Scientist: The target is an NlpC/P60 domain-containing protein from Gammaproteobacteria: MLFRALGLVGTPYRYGGNTPDSGFDCSGLIGYVYRDAAGIALPRSTRELISLRAPSVKREALQAGDLVFFATAGGGKVSHAGIYVGEGRFVHAPSSGGTVRLDSLSTAYWLKSYIDAKRVLSPDRLARTP

The starting binder is a nanobody, numbered sequentially rather than by an antibody scheme: EVQLVESGGGLVQPGRSLTLSCAASGFTSNNPLAGWYRQAPGKQRELVAAIFQDFTKVIDSVRGRFTISRDNAKNSIYLQMNSLRPEDTALYYCARYDSPGYPSLGNFYWGQGTQVTVSS

Here is the predicted structure of the unmutated complex.
Amino acid sequence: MLFRALGLVGTPYRYGGNTPDSGFDCSGLIGYVYRDAAGIALPRSTRELISLRAPSVKREALQAGDLVFFATAGGGKVSHAGIYVGEGRFVHAPSSGGTVRLDSLSTAYWLKSYIDAKRVLSPDRLARTP
Amino acid sequence: EVQLVESGGGLVQPGRSLTLSCAASGFTSNNPLAGWYRQAPGKQRELVAAIFQDFTKVIDSVRGRFTISRDNAKNSIYLQMNSLRPEDTALYYCARYDSPGYPSLGNFYWGQGTQVTVSS
Repeated sequence: MLFRALGLVGTPYRYGGNTPDSGFDCSGLIGYVYRDAAGIALPRSTRELISLRAPSVKREALQAGDLVFFATAGGGKVSHAGIYVGEGRFVHAPSSGGTVRLDSLSTAYWLKSYIDAKRVLSPDRLARTP
Repeated sequence: EVQLVESGGGLVQPGRSLTLSCAASGFTSNNPLAGWYRQAPGKQRELVAAIFQDFTKVIDSVRGRFTISRDNAKNSIYLQMNSLRPEDTALYYCARYDSPGYPSLGNFYWGQGTQVTVSS
């Protein structure tokens, strides 16, 4: 999970992209990493991702692999997502950033826009999924 | 052409320290992502530590005991292992991601491994 997500930093952003070859948008990156690392097919949009039937995770309990969600356009409505990799850092494909990036949850911008996190990979679920 | 060479493993008593080194050669790009994996007998290979730019992470079972570092001038990464325990016994692999940049895809590379055995 961690190495796969970090290994994609620098890949160009591309609207609708979901492969290293074509580039990524934010949900496309998440979908690729989860399919590649865990064999799990995730929904394609950030709205569907935040609506997953998975436990919400408090910020202080984040673990590598958790999905983190942001309301970058304000109003509390999810508009962006990434993969937490530990140590307050997450990997994501921002439309304004040009490439997949590693950013910090503690910067003012990401702290202000942070709204939720979800844990899709549980130890029990990982053990039951081939 | 591309090589990762681990060194520094050995047989040590519990509570002792080892420093693993990994020298890289033949890489065509500056790829900052590197790490250490280990594989104990009968188990799957697992991540131990990763380093990317100023980001470092170790797994919870070794937190406070293991530290990953990098020397870019020597194109090398290190794993400082303190307070070693029998459960740390494994073959330790250096790993690196080499990406020449978009549109080219990157590749993961593994070394041959260096054995660490911790027994009383």

How does it sit?

Colleague: All structures and binding effects here are computed, not measured. Binder Leu33, Tyr37, Ala50, Ala95 and Phe108 gather around Phe3 on a target helix. In CDR2, Phe52 and Phe55 cover target Leu6 and Leu102. Binder Asp54 and Arg63 form salt bridges with target Arg89 and Glu87, respectively.

Scientist: With that as our reference, does editing Leu33 to Asp in CDR1 weaken binding?

Colleague: Yes, predicted binding falls sharply. Leucine rests against target Phe3 and Leu6, whereas the aspartate design has no reliable pose. Burying a charge against these hydrophobic residues is probably costly.

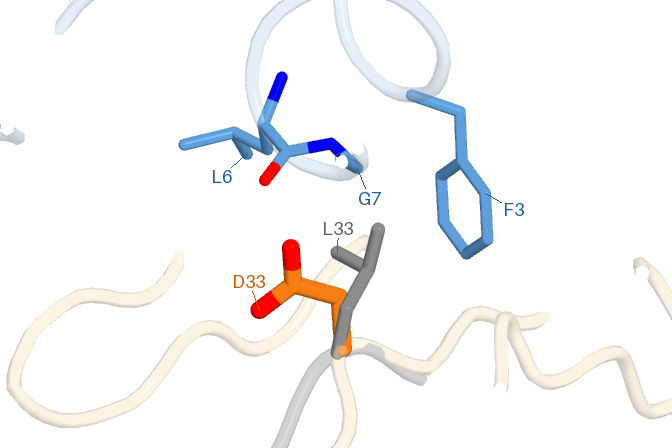
Leu33 to Asp overlaid on the earlier pose, with the old side chain gray, the new orange, and target Phe3, Leu6 and Gly7 blue. Only one of the repeated predictions is pictured each time, with dashes for its possible hydrogen bonds; the description keeps to bonds found in a majority of the models.

Scientist: Is Leu33 to Val likely to reinforce the interaction?

Colleague: Yes, likely by a lot, and this becomes the reference. Valine keeps both target contacts, while binder Tyr97 gains target Phe3, Ser99 bonds to the target's Gly7 backbone, and Tyr102 reaches target Asp21. The shorter side chain may let CDR3 settle closer.

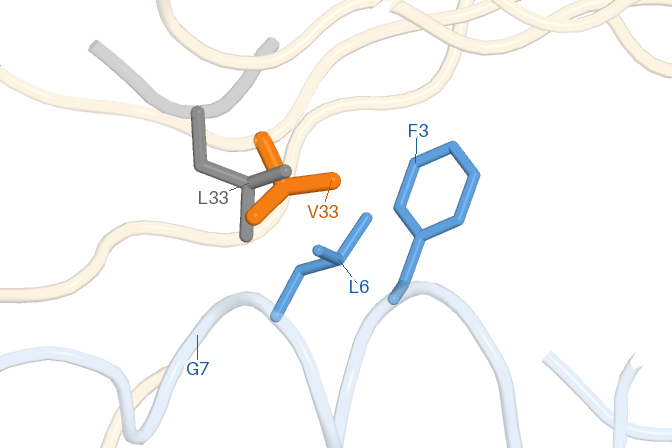
Leu33 to Val, with target Phe3, Leu6 and Gly7.

Scientist: Which way do Val33 to Thr and Ala34 to Ser together shift affinity?

Colleague: Likely neither way, so neither is kept. Threonine, shaped like valine, still meets target Phe3 and Leu6, and either residue at 34 only grazes Phe3. Binder Ser99 loses its hydrogen bond.

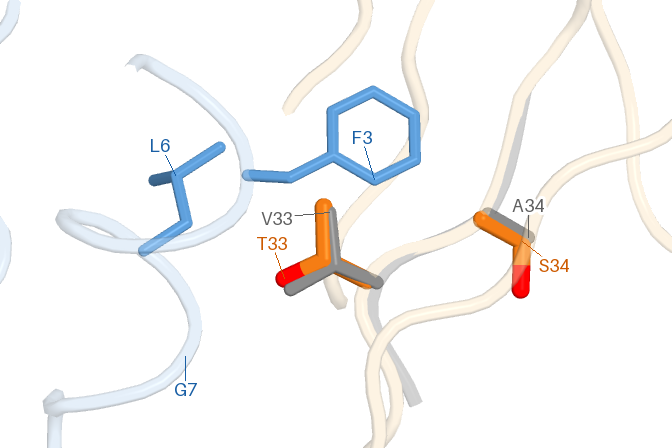
Val33 to Thr and Ala34 to Ser, with target Phe3, Leu6 and Gly7.

Scientist: Does Ser99 to Arg in CDR3 weaken the interaction?

Colleague: No, the modelled interaction tightens, making this the reference. Serine's bond to the target's Gly7 backbone gives way to hydrogen bonds with target Thr11 and the Pro20 backbone. Arginine's length seems to bring those loop residues within reach.

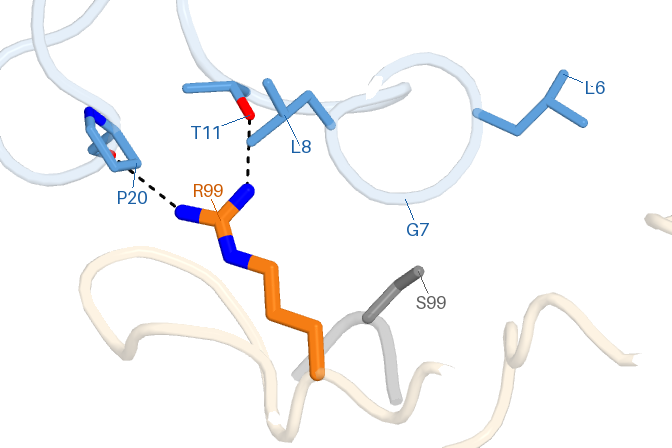
Ser99 to Arg, with target Gly7, Thr11 and Pro20.

Scientist: What does Ala50 to Ile in CDR2 do to binding?

Colleague: It is predicted to weaken binding greatly and is dropped. Alanine lies against target Phe3, but with isoleucine no dependable pose emerges. The extra bulk may not fit among its present neighbours.

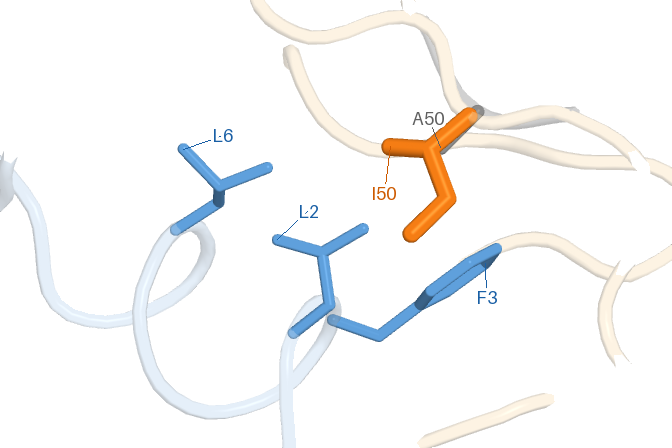
Ala50 to Ile overlaid on the earlier pose, with target Leu2, Phe3 and Leu6.

Scientist: How does Arg99 to Pro with Phe108 to Leu, both in CDR3, compare with the reference?

Colleague: It probably underperforms, so the reference stands. Proline cannot donate arginine's hydrogen bonds and just brushes target Gly7. Leucine keeps target Pro130 but loses Phe3 and Arg4. Despite some new packing elsewhere, binder Asp54 also loses its salt bridge. Either edit could be responsible.

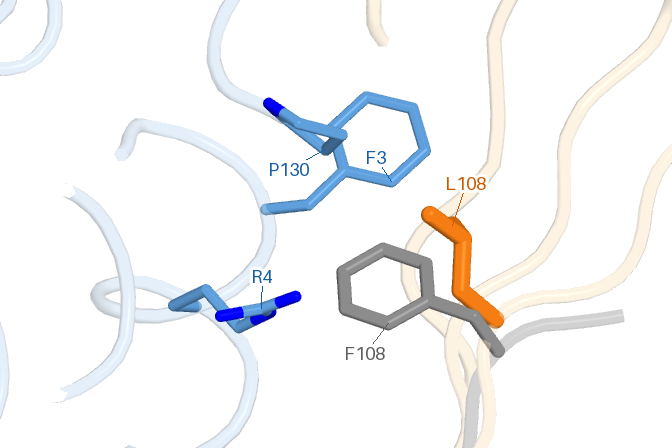
Phe108 to Leu, with target Phe3, Arg4 and Pro130.

Scientist: Does Ala50 to Ile with Lys57 to Phe, both in CDR2, weaken binding?

Colleague: No, predicted binding strengthens, and both edits enter the reference. Ile50 touches target Leu2 as well as Phe3. Where lysine met only target Leu2, Phe57 adds Ala64 and Gly86. Since Ile50 alone fares badly, its effect apparently depends on position 57.

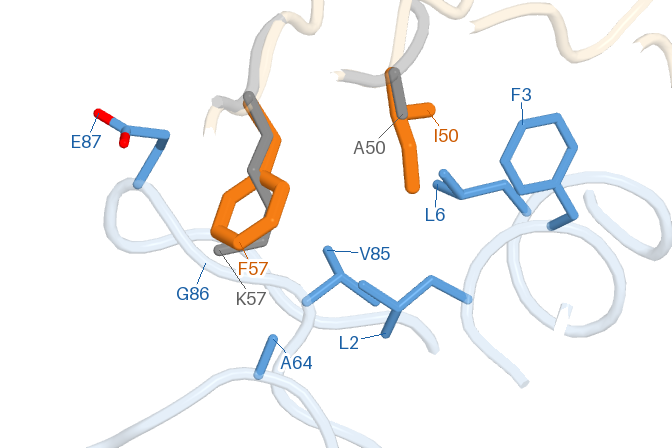
Ala50 to Ile and Lys57 to Phe, with target Leu2, Phe3, Ala64 and Gly86.

Scientist: Is Gly35 to Phe in CDR1 likely to reinforce the interaction?

Colleague: No, it likely undermines it severely, so glycine stays. The new ring reaches target Phe3, which glycine hardly contacts, but binder Val33 and Tyr37 lose that residue, and Gln44 loses its bond to target Arg128. The ring probably takes space that Phe3 needs.

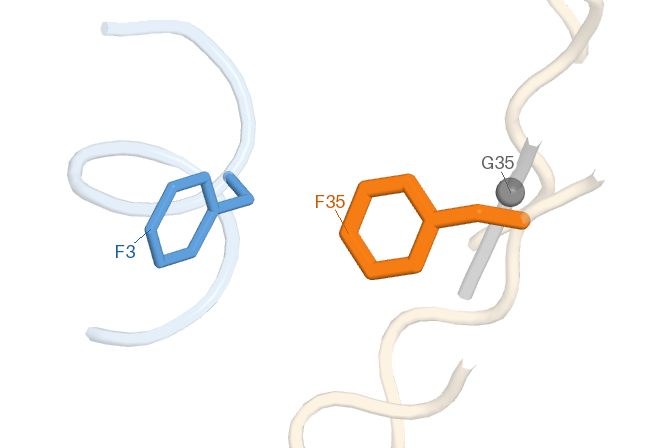
Gly35 to Phe, with target Phe3.

Scientist: Which way does affinity move with Phe55 to Gln and Phe57 to Asn?

Colleague: Likely steeply downward, and both are discarded. Glutamine bonds to the target backbone at Val85 and Gly86 but gives up Leu6 and Glu87. Asparagine only skims the patch Phe57 covered, and binder Arg63 loses its salt bridge. New hydrogen bonds seemingly cannot replace the packing, though neither edit is isolated.

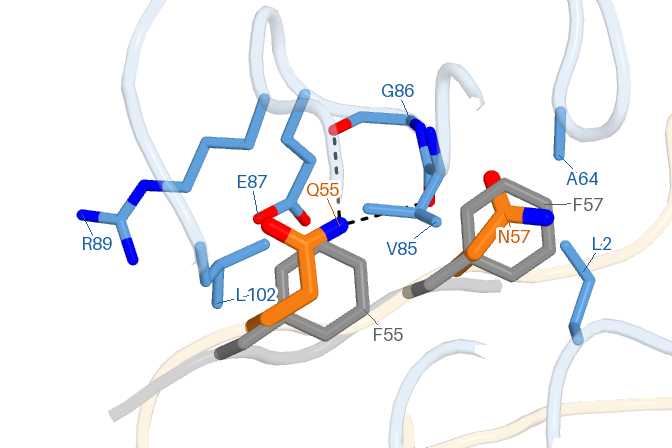
Phe55 to Gln and Phe57 to Asn, with target Leu2, Val85, Gly86 and Glu87.

Scientist: Does Phe57 to Ser weaken the interaction?

Colleague: No, the computed interaction is essentially unaffected, and Phe57 stays. Serine trades target Leu2, Ala64 and Gly86 for a hydrogen bond to Glu87, while binder Ile50 gains target Leu6. A ring looks dispensable here, which casts suspicion on Gln55 in the previous design.

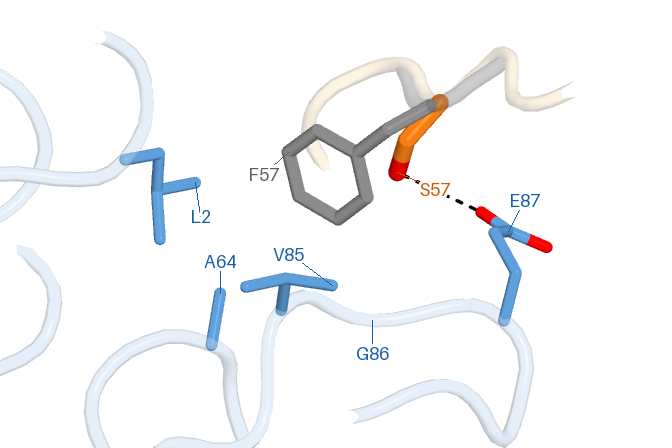
Phe57 to Ser, with target Leu2, Ala64, Gly86 and Glu87.

Scientist: What does Phe57 to Tyr do?

Colleague: Nothing notable; predicted binding holds steady, as does the reference. Tyrosine covers the same target residues, and its hydroxyl appears to add nothing.

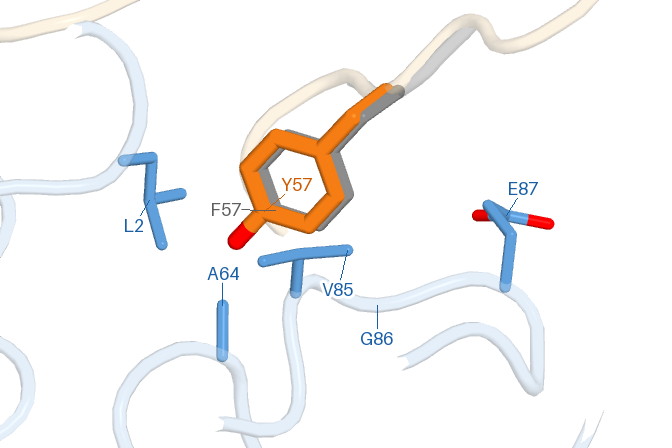
Phe57 to Tyr, with target Leu2, Ala64 and Gly86.

Scientist: How does Val33 to Tyr with Asp54 to Glu compare?

Colleague: It probably falls far short of the reference and is set aside. Tyrosine adds target Gly7 to Phe3 and Leu6, but glutamate loses the salt bridge to target Arg89 despite keeping the charge. Packing on target Pro20, Asp21 and Pro130 also suffers. Both edits may contribute.

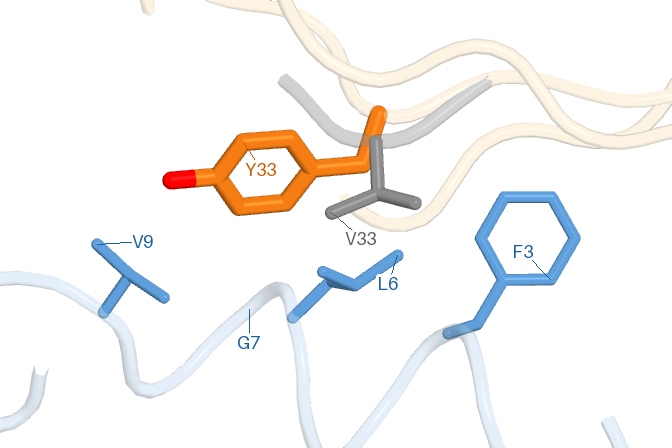
Val33 to Tyr, with target Phe3, Leu6 and Gly7.

Scientist: Does Val33 to Trp alone weaken binding?

Colleague: Yes, the predicted loss is large, so valine stays. Tryptophan also adds target Gly7, yet binder Phe57, Tyr102 and Trp110 lose target Gly86, Pro20 and Pro130, respectively. Bulk here may wedge the partners apart.

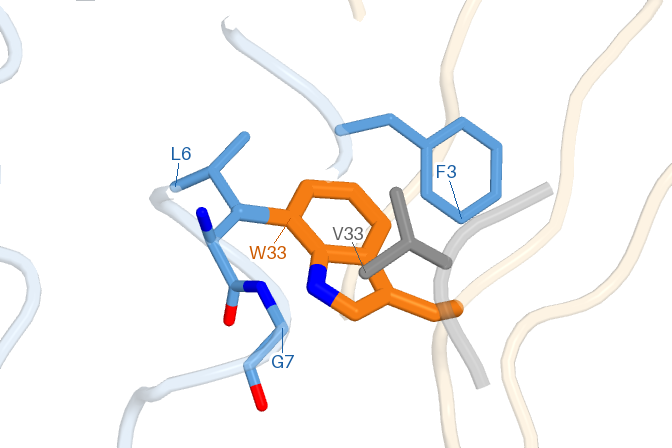
Val33 to Trp, with target Phe3, Leu6 and Gly7.

Scientist: Is Pro103 to Ser in CDR3 likely to reinforce the interaction?

Colleague: No, it likely leaves it as is, and proline remains. Serine largely gives up proline's contact with target Asp21. Binder Tyr102 sheds some packing, while Arg99 moves its backbone bond from target Pro20 to Gly7, suggesting an adaptable loop.

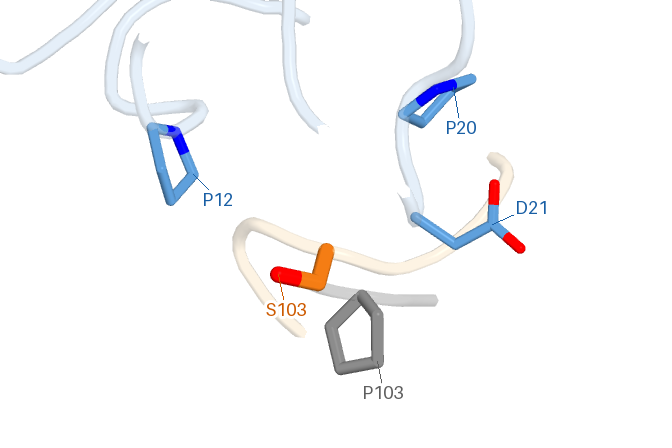
Pro103 to Ser, with target Pro12, Pro20 and Asp21.

Scientist: Where do Phe52 to Asn and Phe108 to Trp together send affinity?

Colleague: Likely far downward, so neither carries forward. Phe52 covers target Leu6, Val9 and Leu102, and Phe108 meets target Phe3, Arg4 and Pro130. The edited binder cannot be placed reliably, so contacts cannot distinguish lost hydrophobic cover from crowding.

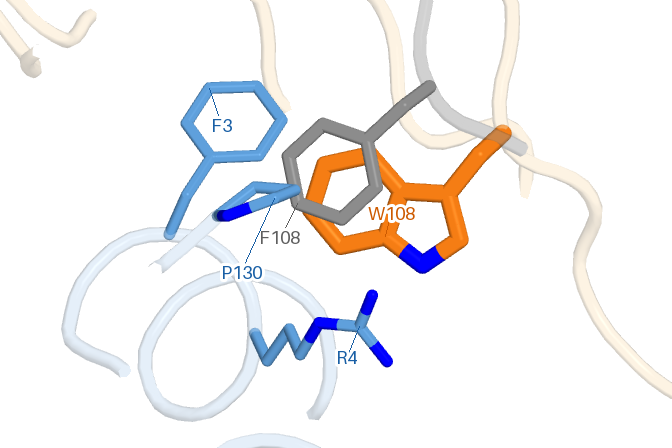
Phe108 to Trp, with target Phe3, Arg4 and Pro130.

Scientist: Does Phe108 to Met weaken the interaction?

Colleague: No, it is expected to be about the same, and the reference stands. Methionine keeps target Phe3 and Pro130, while binder Tyr97 takes over target Arg4. A flexible hydrophobic side chain seems sufficient.

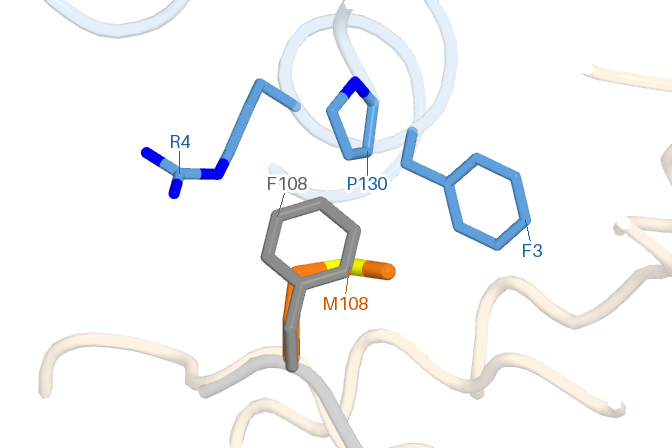
Phe108 to Met, with target Phe3, Arg4 and Pro130.

Scientist: What does Ala95 to Ser in CDR3 do to binding?

Colleague: Modelled binding holds steady, and alanine is retained. Both residues touch target Phe3, so small size may matter more than polarity.

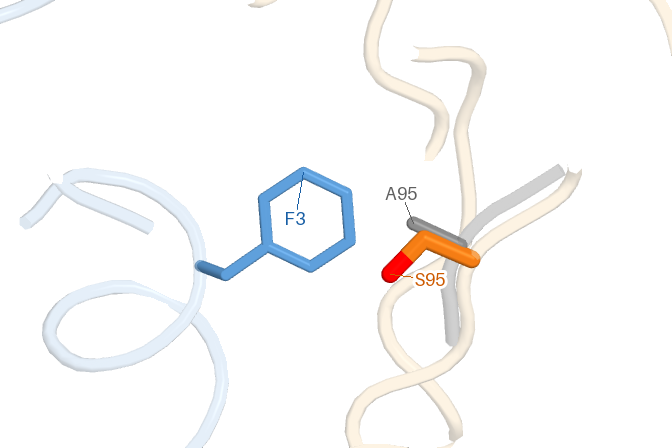
Ala95 to Ser, with target Phe3.

Scientist: Which design is best overall?

Colleague: The one carrying Leu33 to Val, Ala50 to Ile, Lys57 to Phe and Ser99 to Arg. It has a confidently modelled interface and is predicted to bind far better than the start: EVQLVESGGGLVQPGRSLTLSCAASGFTSNNPVAGWYRQAPGKQRELVAIIFQDFTFVIDSVRGRFTISRDNAKNSIYLQMNSLRPEDTALYYCARYDRPGYPSLGNFYWGQGTQVTVSS

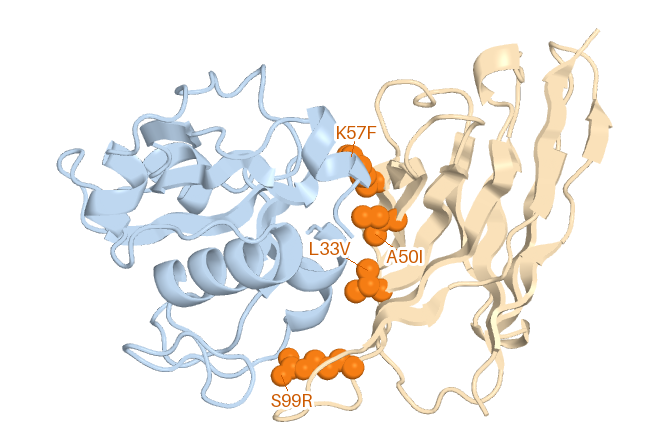
The final complex, with the target pale blue, the binder pale orange and side chains differing from the start as orange spheres.

Scientist: What does this target want from a binder?

Colleague: The predictions favor a snug, mostly hydrophobic cradle for target Phe3 and Leu6. On the binder, that means valine or perhaps threonine at 33, glycine at 35, a small residue at 95, and phenylalanine or methionine at 108. Ile50 works alongside phenylalanine, tyrosine or serine at 57, but not lysine. Arg99 supplies hydrogen bonds to the target's loops.

They also favor keeping binder Phe52 and Phe55 for packing and Asp54 for its salt bridge, though that evidence comes from paired edits. Above all, they argue against aspartate at binder position 33 and large rings at 33 or 35.